# Mutating a minibinder against adenine phosphoribosyltransferase

The target was a fungal adenine phosphoribosyltransferase, the enzyme that salvages adenine by converting it to AMP.

Target sequence: MSAQDPLSSTNPSSVTNNTQDASGRQPSSAAAGSSELSSAKISLRKSLRSFPDFPIPGINFVDIMPLFADPTAHATLVEALELQIAEAFPTKPDVIVGLDARGFLFGPGLALRLGVPFAAVRKQGKLPGPCVTAEYIKEYGKDLFQMQEDAVREGQKVLIVDDIIATGGSAKAAAELVQQLKGEVMGYLFILEIPGLNGRDKLGAPPTKILLEDA

Starting 64-residue minibinder: QLSARDKLRLLVYEIVRNRYPDLPPAEKDALIAEGDARLAKFSPAMLNFFVDYFFDDDDDDDDQ

The site on the target included a largely hydrophobic loop from Asp53 to Ile59, the adjoining Phe61, and a loop from Ile194 to Asn198. It also took in Tyr140 and the basic residues Arg102, Lys123 and Lys138, which met acidic side chains near the end of the three-helix binder.

All structures and binding outcomes here were computed, with no experimental measurements behind them. Each mutant was compared with the reference, the best design up to that point.

## 1. V51F

The binder with V51F was a weaker predicted hit than the reference, the starting design. In helix 3, Val51 only grazed target Tyr140, whereas phenylalanine rested against it. However, binder Phe55 lost both its own contact with Tyr140 and its backbone hydrogen bond to target Tyr136, suggesting that the added ring displaced a useful neighbour.

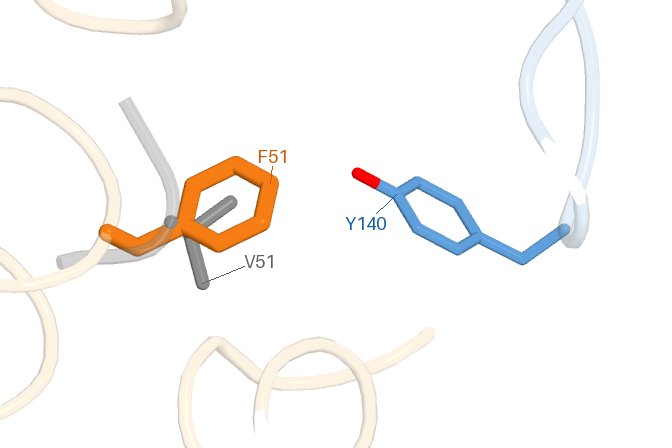
V51F beside target Tyr140, with the old side chain gray, the new one orange and target residues blue. Here and below, any dashes link polar atoms that lie close in one sampled model; a bond that most other predictions lack is treated as absent in the text.

## 2. E34K

Taken on its own, E34K appeared neutral for predicted binding and was not kept. Glutamate and lysine at this helix 2 position both lay against target Pro57, so the contact probably depended on the side chain's carbon atoms more than its charge.

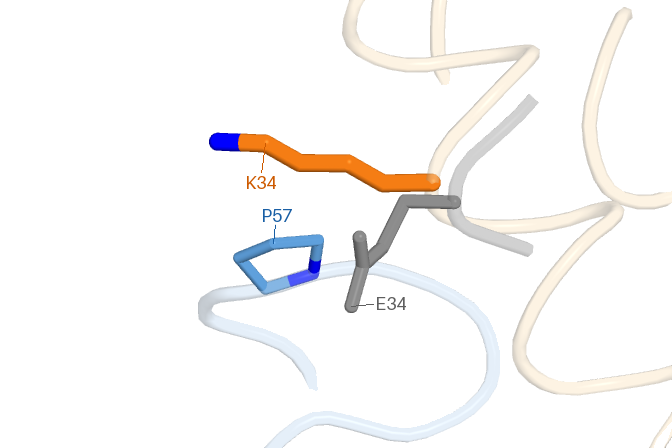
E34K beside target Pro57.

## 3. F55L

With F55L, affinity was expected to hold steady, and the reference stayed. Leucine in helix 3 preserved the packing against target Tyr140 and the hydrogen bond to target Tyr136. That bond came from the binder's backbone, which may explain why the ring was dispensable.

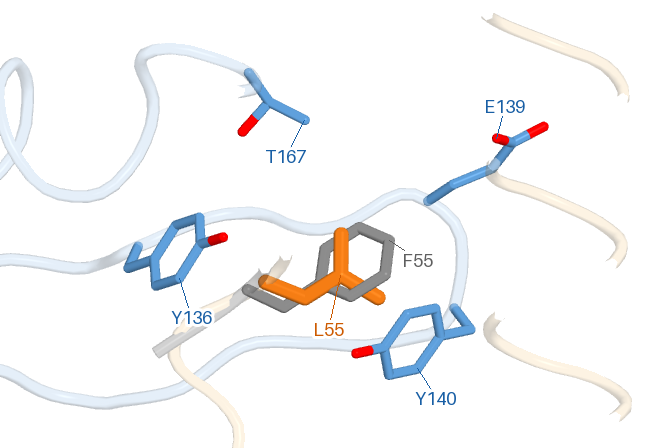
F55L with target Tyr136, Glu139, Tyr140 and Thr167.

## 4. F54V

The computed effect of F54V on binding was negligible, and it was not adopted. Binder Phe54, in helix 3, had touched Ile194 and Phe54 of the target; valine reached only Ile194. Gains elsewhere, including binder Met46 against target Phe51, may have offset the loss.

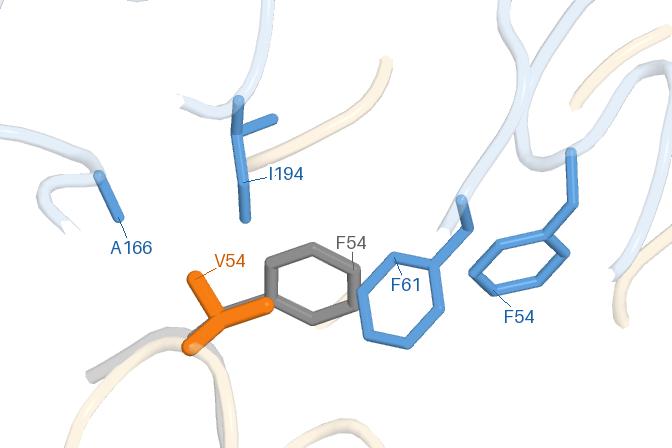
Binder mutation F54V with target Phe54, Phe61, Ala166 and Ile194.

## 5. N18L

N18L gave a predicted hit comparable to the reference, which was retained. Asn18 in helix 1 had hydrogen-bonded to the backbone of target Gly196, while leucine leaned on target Leu197. Trading a polar contact for a hydrophobic one apparently came out even.

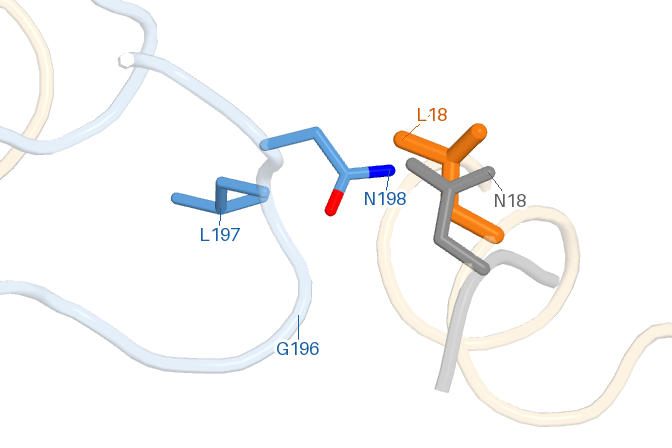
N18L with target Gly196, Leu197 and Asn198.

## 6. F54Q

By itself, F54Q appeared to disfavor binding in the model and was dropped. Glutamine kept the contact with target Ile194, traded target Phe54 for Phe61, and hydrogen-bonded to the target backbone at Asn60 and Val62. Meanwhile, binder Tyr53 lost its bond to Val62, and binder Asp52 its salt bridge with target Arg102. Since valine had been tolerated, the likely problem was an amide competing for a neighbour's partner.

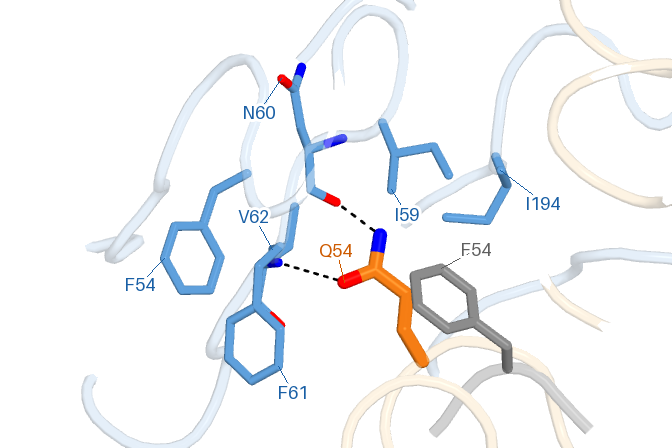
Binder mutation F54Q with target Phe54, Asn60, Phe61, Val62 and Ile194.

## 7. I15S

With I15S, affinity was predicted to fall, so the reference stood. Ile15 in helix 1 had bridged two target loops, touching Pro55, Ile56 and Ile59 in one and Leu197 in the other. The mutant could not be placed reliably on the target, leaving its contacts unknown. A small polar serine was plausibly a poor match for this hydrophobic patch.

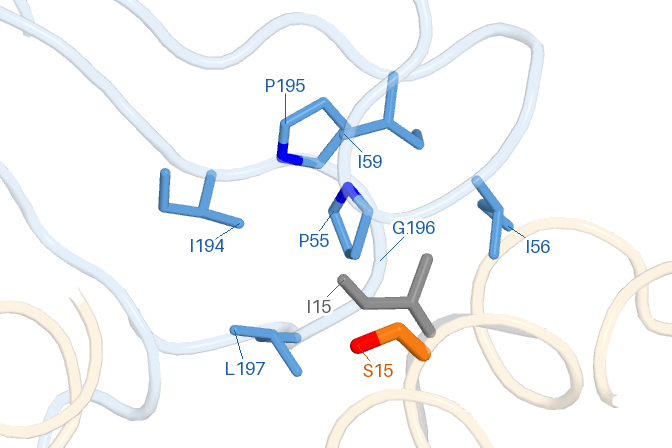
I15S laid onto the reference's pose, with target Pro55, Ile56, Ile59 and Leu197.

## 8. L39I

The predicted effect of L39I was essentially nil, and leucine stayed. This helix 2 residue switched from target Phe54 to Ile56, one hydrophobic partner for another. Binder Tyr53 lost hydrogen bonds but gained contact with target Ile194, and the changes seemed to balance.

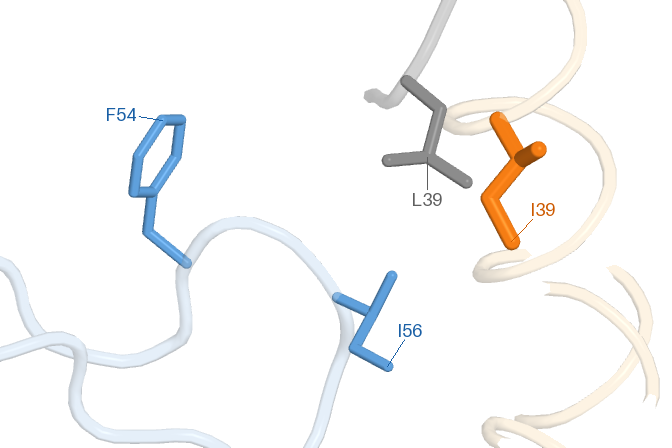
L39I with target Phe54 and Ile56.

## 9. F42M

The binder with F42M was a far stronger predicted hit and became the reference. In the loop before helix 3, Phe42 had touched target Phe54, whereas methionine met target Pro55. Binder Arg38 gained a salt bridge with target Asp53, while binder Leu11 and Tyr53 reached target Ile56 and Ile194, respectively. Replacing a rigid ring with a flexible chain may have let the wider interface settle more closely.

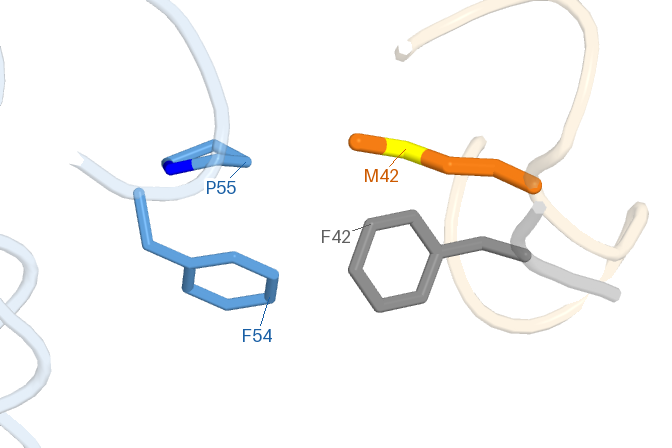
F42M with target Phe54 and Pro55.

## 10. R19Q

Taken alone, R19Q appeared to disfavor predicted binding strongly and was discarded. In the new reference, Arg19 of helix 1 hydrogen-bonded to the backbone of target Gly58 and lay along target Pro195 and Gly196. Glutamine kept the Gly58 bond and replaced the Pro195 packing with a hydrogen bond. These contacts did not explain so large a drop, though arginine's length or charge may have mattered.

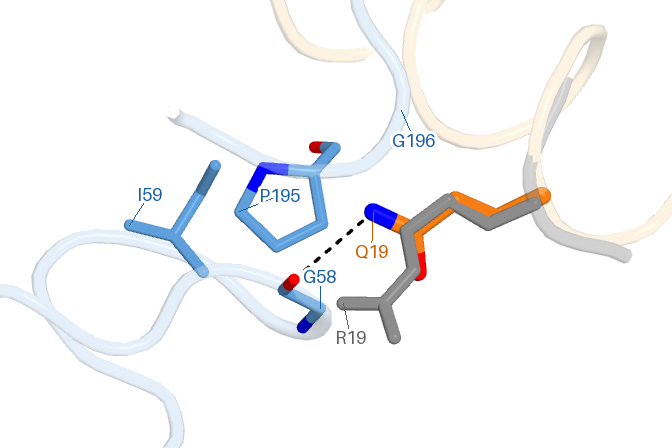
R19Q with target Gly58, Ile59, Pro195 and Gly196.

## 11. F49P

With F49P, affinity was expected to fall sharply, and the mutant was set aside. Phe49 had rested on target Phe61, but proline made no lasting target contact. Proline also lacks the backbone NH that supports a helix and may have distorted helix 3. Farther away, binder Arg19 lost its bond to target Gly58, and binder Arg38 its salt bridge.

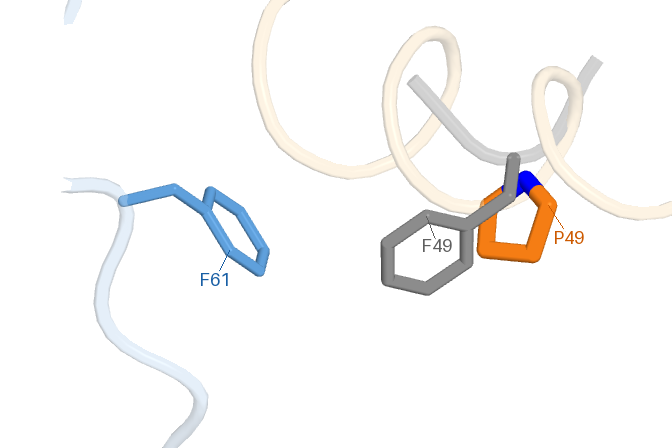
F49P beside target Phe61.

## 12. R38M

The computed effect of R38M was unfavorable, so arginine remained. From helix 2, Arg38 had held target Asp53 through a salt bridge and a hydrogen bond to its backbone, while touching Ile56 and Pro57. Methionine spread along the target loop from Phe54 to Pro57, but this broader packing apparently could not replace the polar bonds.

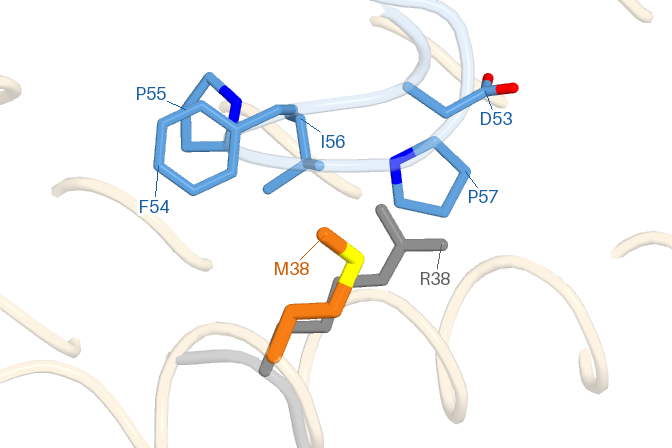
R38M with the target loop from Asp53 to Pro57.

## 13. F50I

F50I produced a far weaker predicted hit than the reference and was not kept. In helix 3, Phe50 had spanned target Phe54, Pro55 and Phe61. Isoleucine no longer reached Phe61, and binder Leu11 and Arg38 lost contact with target Ile56, Arg38 losing its salt bridge too. The large ring probably helped seat this whole target loop.

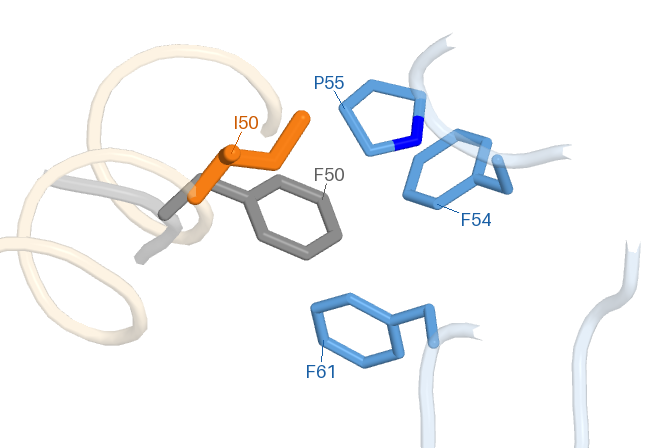
F50I with target Phe54, Pro55 and Phe61.

## 14. R38Q

On its own, R38Q appeared to disfavor modelled binding heavily, leaving the reference unchanged. Glutamine retained the hydrogen bond to the backbone of target Asp53 but lost the salt bridge and the packing against target Ile56 and Pro57. Methionine had kept that packing and suffered less, suggesting that arginine contributed both charge and nonpolar surface.

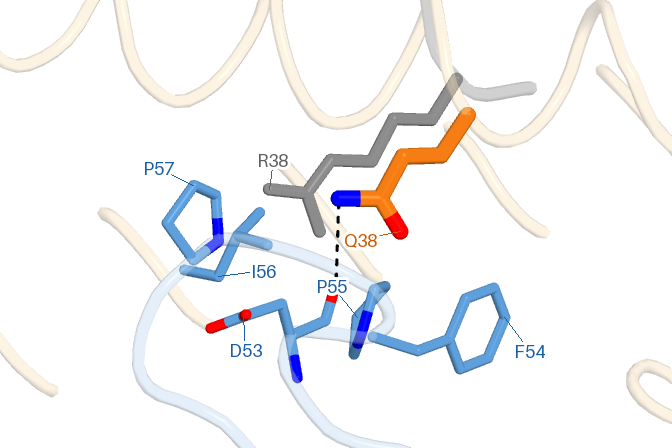
R38Q with the target loop from Asp53 to Pro57.

## 15. I15V

With I15V, affinity was predicted to rise, and this mutant became the reference. After F42M, Ile15 had touched target Ile59 and Leu197; valine sat against target Gly58 and Ile59. One carbon smaller yet, unlike serine, still hydrophobic, it may have let helix 1 fit that loop more snugly.

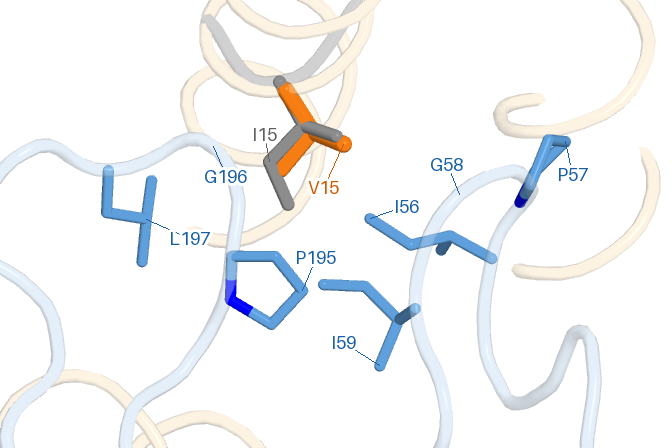
I15V with target Gly58, Ile59 and Leu197 among the surrounding loop residues.

## The final design and what the target wanted

The best design overall carried F42M and I15V. It was predicted to be far better than the start, with a confidently modelled interface.

Final sequence: QLSARDKLRLLVYEVVRNRYPDLPPAEKDALIAEGDARLAKMSPAMLNFFVDYFFDDDDDDDDQ

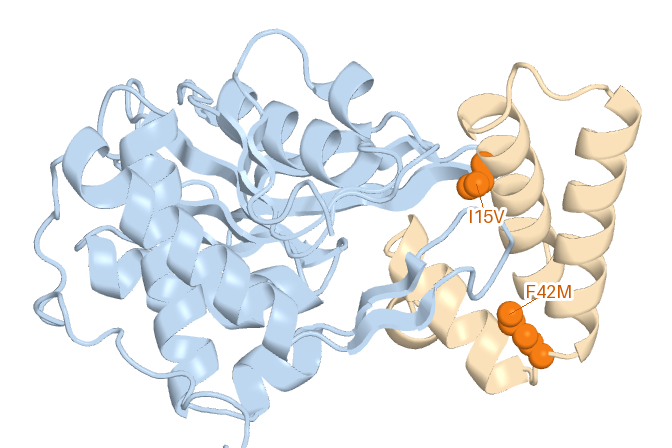
The final complex, with the target pale blue, the binder pale orange and the side chains changed by F42M and I15V as orange spheres.

The predictions favored a close fit around the target segment from Asp53 to Phe61. On the binder, that meant flexible methionine at 42, small hydrophobic valine at 15, and aromatic rings at 49 and 50 to meet target Phe61. They also favored arginine at 38, pairing with target Asp53, and at 19, reaching between target Gly58 and Pro195.

Binder positions 18, 34, 39 and 55 each tolerated the one substitution tried in the starting design, and 54 accepted valine. The predictions argued against serine at 15, glutamine at 54, a bulky ring at 51, proline at 49, a smaller side chain at 50, and giving up either interface arginine. New local contacts were no gain when they came at the expense of a neighbour's bonds.